Target, a 4Fe-4S ferredoxin-type domain-containing protein from Desulfosarcina: MRIKVDQSKCTGCLICEITCSLVHTGQVQREASAIRVKFGHLDHARHQPVVCRQCKRMLCLKSEDKKSDEMLRQSFFWKNDNHRKADCAFDALFASGDNLIHCNLCGGDPECIKSCPTGALRLSA

Starting antibody Fv: VH: EVKLLESGGGLVQPGGSLKLSCAASGFTISDAAMNWVRQAPGKGLEWIGEIPPGKDITNYTPSLKDKFIISRDNAKNTLYLQMIKVRSEDTALYYCVREDEEDEYIISWGQGTLVTVSA VL: QAVVTQESALTTSPGETVTLTCRSSTGAITTSNYVNWVQEKPDHLFTGLIGGTSNRLPGVPARFSGSLIGDKAALTITGAQTEDEAIYFCALDTLESEVFGGGTKLTVL

Modelled complex:
């Protein structure tokens, strides 16, 4: 199960970022959003929502950190004790202070999908 | 049409090295997780390792991690398997395997390239 | 390292329903194992059948289905046909690696 992105439908409205941070922290803050929109060139703007692809083999983590795989998949905040660059192949694991911000799919009912006005985001099977 | 064509197999002496290639067509190799799998004569399948889409972060079966190096050349749309200090038990058909871009299902297989290690 | 066990051989007849199973030495197989089923026909012709435990891949006949039964993964062929005679492998994703079962030789007589 993952959030799929249809970039052709994304308008760059940022409602998904607003919703994600609000749901998980009670405040609107980009640094607390697990989905972030990357803007394209100004005169030919293409907007790309960047969000965790829920990879089956979590290669973004070192093997010693994988003791509680299910607990980590459900957690929105992961510890970033070494302040190392995240090893996400899709750049979808965001540093925020002593934490990495990880999409937990809101427990299986993603709020960013429900709030997207164009349907650019959908949940896979 | 997706096609995977392995090459570079052949006869190699124990302790030698060999670099296998997998030419991909019908998709962009950096967009899919790519795998190497081998089958020794009369045996089942053994997963060697993978390289995910995007960054070159490789992963290997733990017992094999010092025997193989997986890499790719995106400009040539080609996946590689470097074999290091081969032994007789490395004799096998070696397959290039593509995972589906969206769901990571094992979906496409090449025809295999035979590596024979003989004293 | 997980050891994945399958029946070594099964025999069925055309039109019968047959179920192949896949078991892990480390515990119950769940959807977190992302089970794949793969068919091998002569001369090393491999075709993906099922991904993500139960999702039929494009072009795979509807008689093939995947499921979890108890602690095992299962591939069910409903109404087996003579062309289904093949070796079938399950593959489990573990956190560290993909692990294949030993394969089941299915004979259709």
């Amino acid at each position: 199960m993952r959030i799929k992105v249809d970039q052709s439908k994304c308008t760059g409205c940022l409602i998904c970022e607003i919703t994600c941070s609000l749901v998980h922290t009670g405040q609107v803050q980009r640094e607390a959003s697990a989905i972030r929109v990357k803007f394209g060139h100004l005169d030919h703007a293409r907007h790309q929502p960047v969000v965790c692809r829920q990879c089956k083999r979590m290669l973004c983590l070192k093997s010693e950190d994988k003791k509680s795989d299910e607990m980590l998949r459900q957690s929105f905040f992961w510890k970033n004790d070494n302040h190392r660059k995240a090893d996400c192949a899709f750049d979808a694991l965001f540093a925020s202070g002593d934490n990495l911000i990880h999409c937990n799919l809101c427990g299986g009912d993603p709020e960013c999908i429900k709030s997207c006005p164009t349907g650019a985001l959908r949940l896979s099977a | 049409e997706v096609k995977l064509l392995e090459s570079g197999g052949g006869l190699v002496q124990p302790g030698g090295s060999l670099k296998l290639s997998c030419a991909a067509s019908g998709f962009t190799i950096s967009d899919a997780a790519m795998n190497w799998v081998r089958q020794a004569p009369g045996k089942g399948l053994e997963w060697i390792g993978e390289i995910p889409p995007g960054k070159d972060i490789t992963n290997y079966t733990p017992s094999l991690k010092d025997k193989f190096i997986i890499s790719r050349d995106n400009a040539k749309n080609t996946l590689y398997l470097q074999m290091i200090k081969v032994r007789s038990e490395d004799t096998a058909l070696y397959y290039c395997v593509r995972e589906d871009e969206e769901d990571e299902y094992i979906i496409s297989w090449g025809q295999g390239t035979l590596v024979t290690v003989s004293a | 390292q997980a050891v994945v066990t399958q029946e070594s051989a099964l025999t069925t007849s055309p039109g019968e329903t047959v179920t192949l199973t896949c078991r892990s030495s480390t515990g119950a197989i769940t959807t977190s194992n992302y089970v794949n089923w793969v068919q091998e026909k002569p001369d090393h012709l491999f075709t993906g059948l099922i991904g993500g435990t139960s999702n039929r891949l494009p072009g795979v006949p509807a008689r093939f289905s995947g499921s979890l039964i108890g602690d095992k993964a299962a591939l069910t062929i409903t109404g087996a046909q003579t062309e289904d005679e093949a070796i079938y492998f399950c593959a489990l994703d573990t956190l560290e690696s993909e692990v294949f079962g030993g394969g089941t030789k299915l004979t259709v007589l």

The site was mostly loops, with a basic core at K56 and R57, more positive charge at R2 and K4, and hydrophobic surface at L59, A89 and F90. Antibody residues carry the prefix HC (heavy chain) or LC (light chain) and are numbered sequentially along each chain; unprefixed residues are the target's. All structures and effects on binding came from computer models, not measurements.

Variant 1, HC I57T + LC L95P, replaced aliphatic side chains that rested against D87 and K66, respectively. It was expected to reduce affinity relative to the starting design. No reliable pose emerged, so lost packing was only a possible cause.

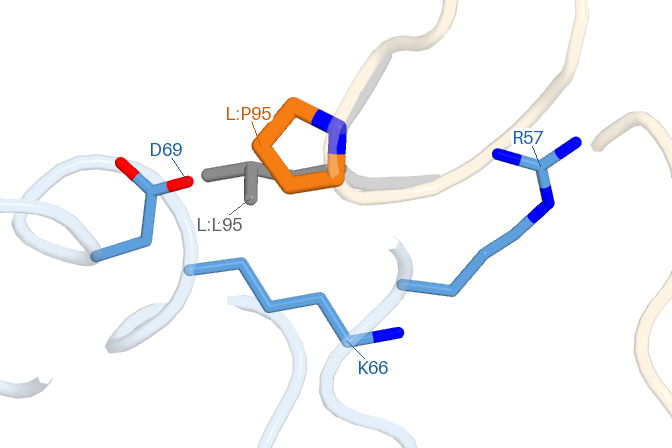
LC L95P near R57, K66 and D69, with the old side chain gray, the new one orange and target residues blue. Throughout, dashed lines are the polar contacts of just the one model drawn; a bond that most other predictions lack is treated as absent in the text.

Variant 2, LC Y34R + LC N36R, changed a ring that lay against K56 and an asparagine that grazed it. The pair was expected to reduce affinity. The binding geometry was uncertain, but two arginines beside a lysine plausibly brought repulsion.

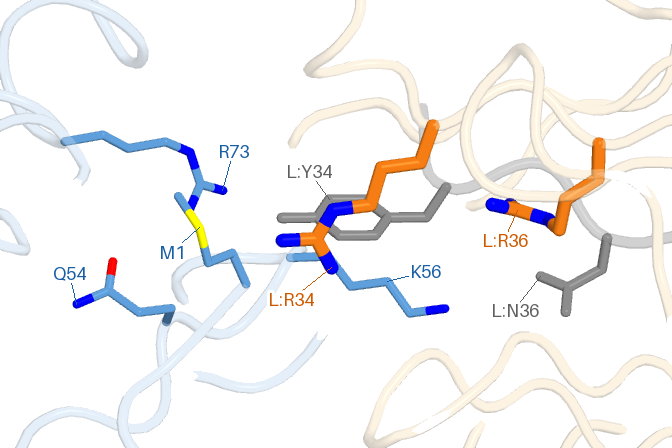
LC Y34R + LC N36R with M1, Q54, K56 and R73.

In variant 3, HC E50S + HC E99Q, both original glutamates formed salt bridges with R57, and HC E99 also reached K56. Reduced affinity was expected. The complex could not be modelled with confidence; neutralizing both acids probably left the basic core short of partners.

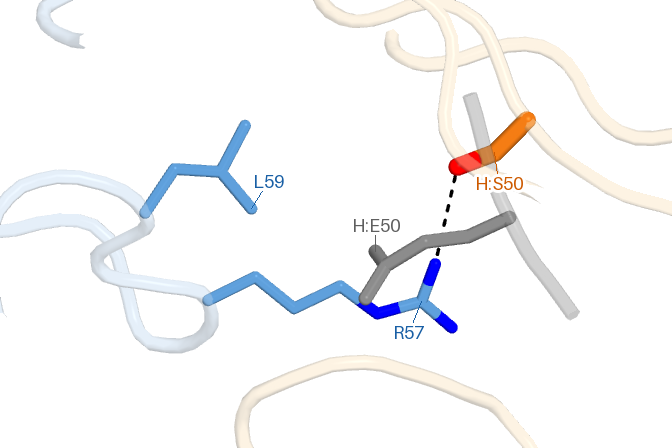
HC E50S beside R57 and L59.

Variant 4, HC I57A + HC D103E + LC S97D, altered residues that respectively touched D87, paired with K4 and brushed R57. It was expected to reduce affinity. Its pose was unresolved, leaving the cause open, but adding negative charge was evidently not enough by itself.

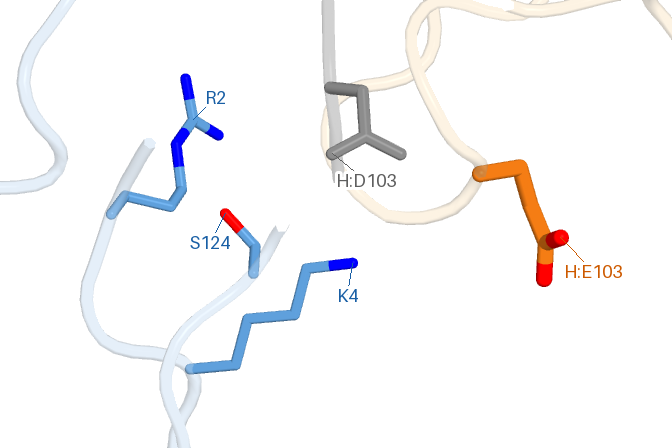
HC D103E laid onto the earlier pose, near R2, K4 and S124.

Variant 5, HC E50W + HC E102S, exchanged the salt-bridge partners of R57 and K4; the HC E102 backbone also hydrogen-bonded to R2. These mutations were expected to reduce affinity. With no dependable structure, lost charge pairing and the bulk of tryptophan both remained candidate reasons.

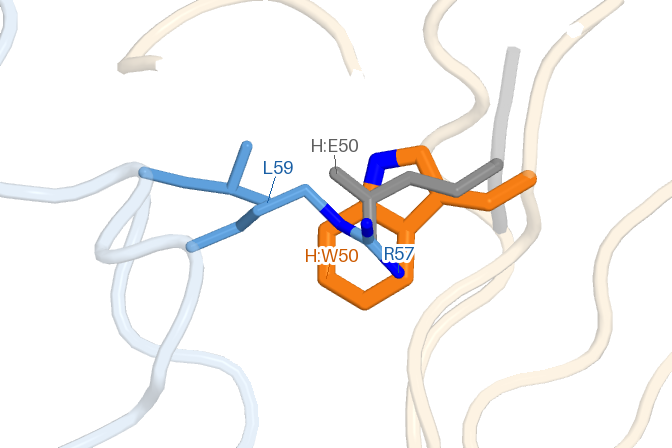
HC E50W next to R57 and L59.

Variant 6 combined HC D103S + LC N36T + LC L95I, at residues that bridged to K4, skimmed K56 and leaned on K66. The expected effect was reduced affinity. New contacts could not be assigned, though serine lacked the charge to pair with K4.

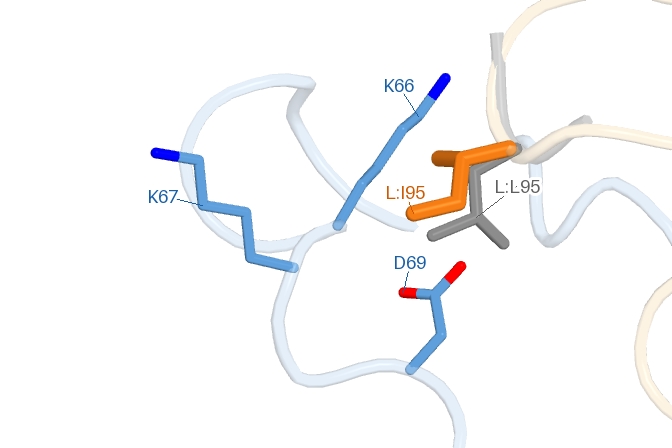
LC L95I with K66, K67 and D69.

Variant 7, HC I57K + HC E99S + LC L95I, involved the contact with D87, salt bridges to K56 and R57, and the contact with K66. It was expected to reduce affinity, so the starting design remained the running best. Its placement was unclear, but as in variant 3, removing an acid from the basic core may have mattered.

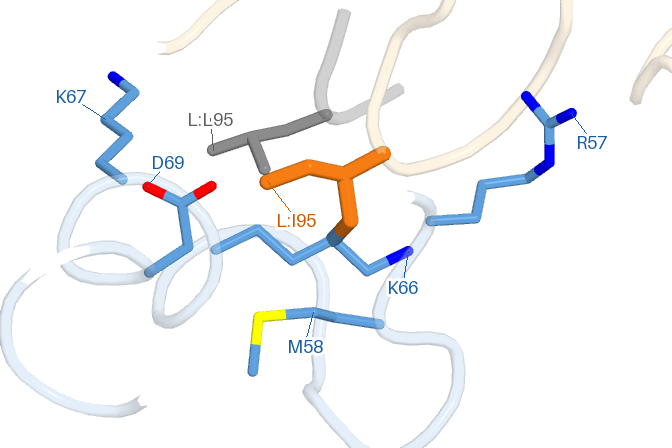
LC L95I among R57, M58, K66, K67 and D69.

Variant 8, HC G54R + LC Y34F, changed a glycine that just reached A89 and the tyrosine against K56. It was expected to enhance affinity greatly and became the running best. HC R54 hydrogen-bonded to the A89 backbone, while LC F34 kept the K56 contact without a hydroxyl. LC D93 gained a salt bridge to K56 and the LC T94 backbone a hydrogen bond to R57, although R57 lost its bridge to HC E99 and its packing with LC D93. The arginine's reach and the retained ring may both have helped.

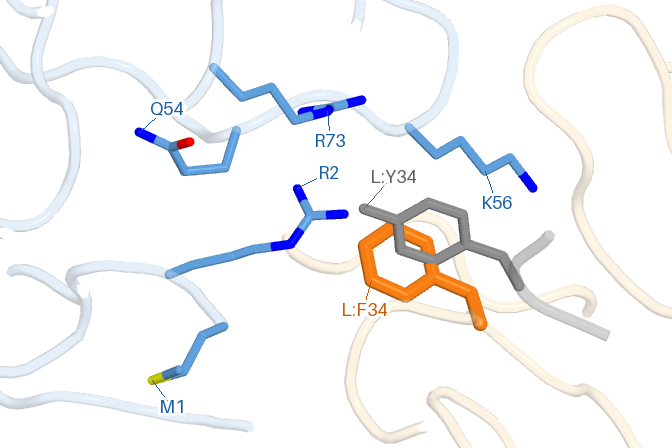
LC Y34F with M1, R2, Q54, K56 and R73.

Variant 9, HC D103Y + LC L95P, replaced an acid paired with K4 and a leucine now only grazing R57 and K66. Affinity was expected to be sharply reduced against variant 8. The model gave no trustworthy pose; losing the K4 salt bridge was a plausible contributor.

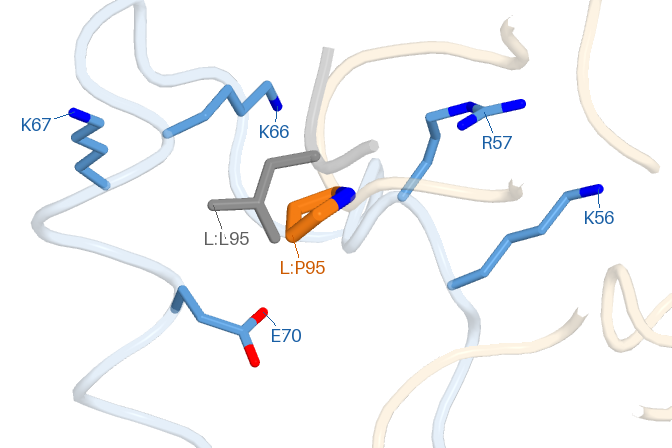
LC L95P laid onto the earlier pose, near K56, R57, K66, K67 and E70.

Variant 10, HC I107V + LC L95P, changed the same leucine and an isoleucine with no consistent target contact. It was expected to enhance affinity, and both mutations were carried forward. HC V107 still lacked a stable contact and LC P95 only brushed K56 and R57, so the contacts did not explain the gain. Proline's acceptance here suggested that its companion mutations had hurt variants 1 and 9.

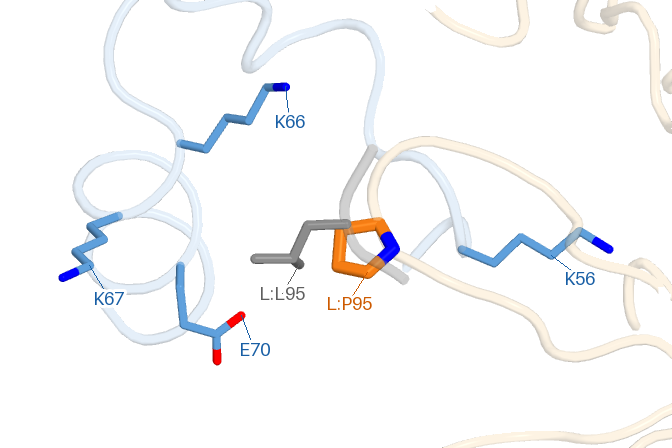
LC L95P beside K56, K66, K67 and E70.

Variant 11, HC P53G + HC R54I + HC D103G, replaced residues that met F90, hydrogen-bonded to A89 and paired with K4. It was expected to reduce affinity substantially relative to variant 10. No convincing pose was found, perhaps because three attachment points were disturbed at once.

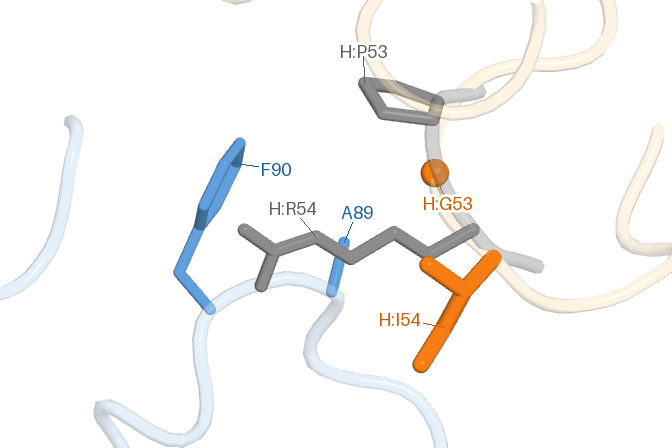
HC P53G + HC R54I laid onto the earlier pose, with A89 and F90.

In variant 12, HC P52D + LC S32Y + LC D93A, the proline had rested on L59, the serine had no lasting contact, and the aspartate had bridged to K56. The combination was expected to enhance affinity and became the running best. In a shifted pose, LC Y32 lay against R73, Q74, N104, L105 and G107 and hydrogen-bonded to the N104 and G107 backbones. HC D52 still touched L59, and LC A93 touched K56 without the salt bridge. LC T31 picked up M1 and LC F34 added Q54 and R73, while HC K55, HC I57 and HC N59 gave up packing on A89, D87 and L59, respectively. The tyrosine's broad ring and hydroxyl may have outweighed these losses, although it was never tested alone.

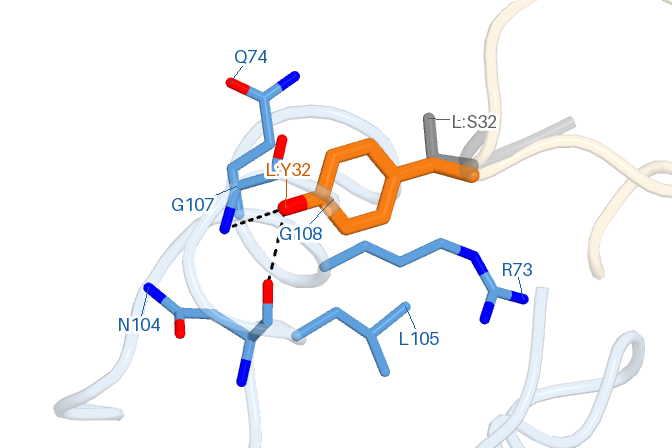
LC S32Y, with the old binder laid onto the new pose, among R73, Q74, N104, L105 and G107.

Variant 13, LC N33Y + LC S97T, changed an asparagine at the edge of M1 and a serine whose backbone hydrogen-bonded to R57. Compared with variant 12, it was expected to reduce affinity. LC Y33 merely grazed E70 and LC T97 kept the backbone bond, but LC E98 lost its packing against R57. The added bulk may have unsettled a neighbor while gaining little.

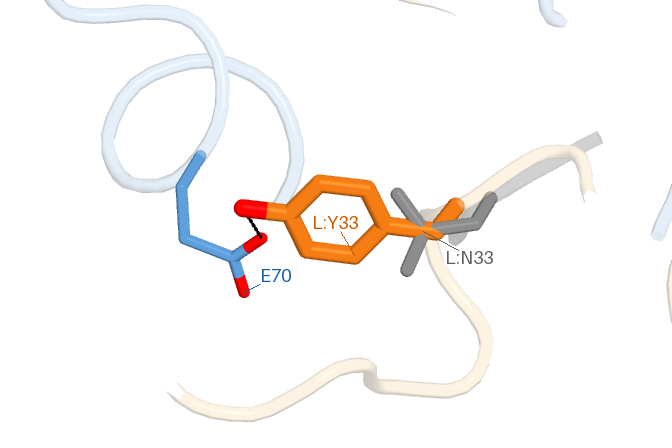
LC N33Y near E70.

Variant 14, HC E50V + LC Y32D, replaced an acid paired with R57 and the tyrosine spanning the patch around R73 and N104. Greatly reduced affinity was expected. HC V50 touched R57 without a salt bridge, and LC D32 scarcely reached R73. The pose moved, restoring HC contacts with A89, D91 and L59 but dropping LC contacts with M1 and Q54 and a hydrogen bond to R57. Losing the charge pair and the ring probably both contributed.

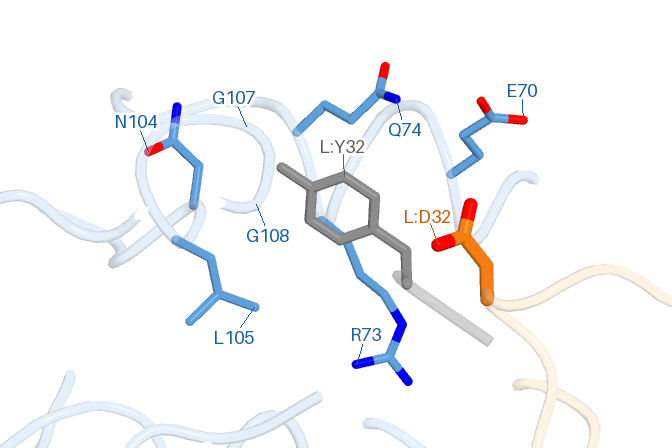
LC Y32D with R73, Q74, N104, L105 and G107.

The overall best was variant 12, which was expected to enhance affinity greatly over the start. It carried HC P52D + HC G54R + HC I107V + LC S32Y + LC Y34F + LC D93A + LC L95P.

Final Fv: VH: EVKLLESGGGLVQPGGSLKLSCAASGFTISDAAMNWVRQAPGKGLEWIGEIDPRKDITNYTPSLKDKFIISRDNAKNTLYLQMIKVRSEDTALYYCVREDEEDEYIVSWGQGTLVTVSA VL: QAVVTQESALTTSPGETVTLTCRSSTGAITTYNFVNWVQEKPDHLFTGLIGGTSNRLPGVPARFSGSLIGDKAALTITGAQTEDEAIYFCALATPESEVFGGGTKLTVL

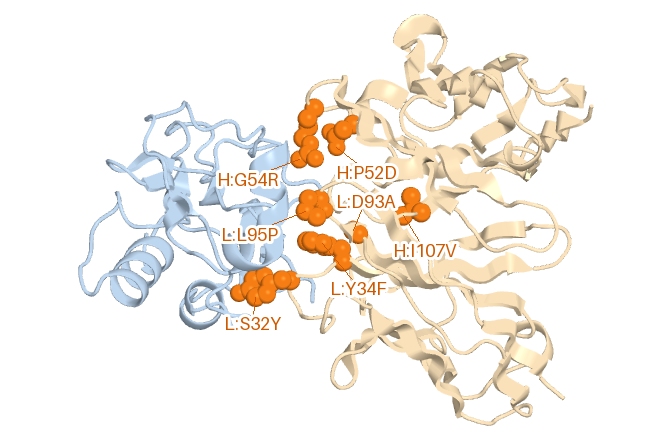
The final complex, with the target pale blue, the binder pale orange and mutated side chains as orange spheres.

The predictions favored acids facing the target's basic residues: HC E50, HC E99 and LC E98 around K56 and R57, and HC E102, HC D103 and HC E104 toward R2 and K4. Not every salt bridge was needed, since alanine was accepted at LC 93. They also favored tyrosine at LC 32 for packing and hydrogen bonds around N104, an aromatic ring at LC 34 against K56, and a long arginine at HC 54 by A89 and F90. In the final model, HC I57 covered L59, and LC P95 met M58, K66 and D69. Because mutations always came in groups, these preferences are inferences. The predictions argued against placing arginines beside K56, replacing the heavy-chain acids, adding bulk at LC 33 and LC 97 together, or trading the LC 32 ring for a short acid.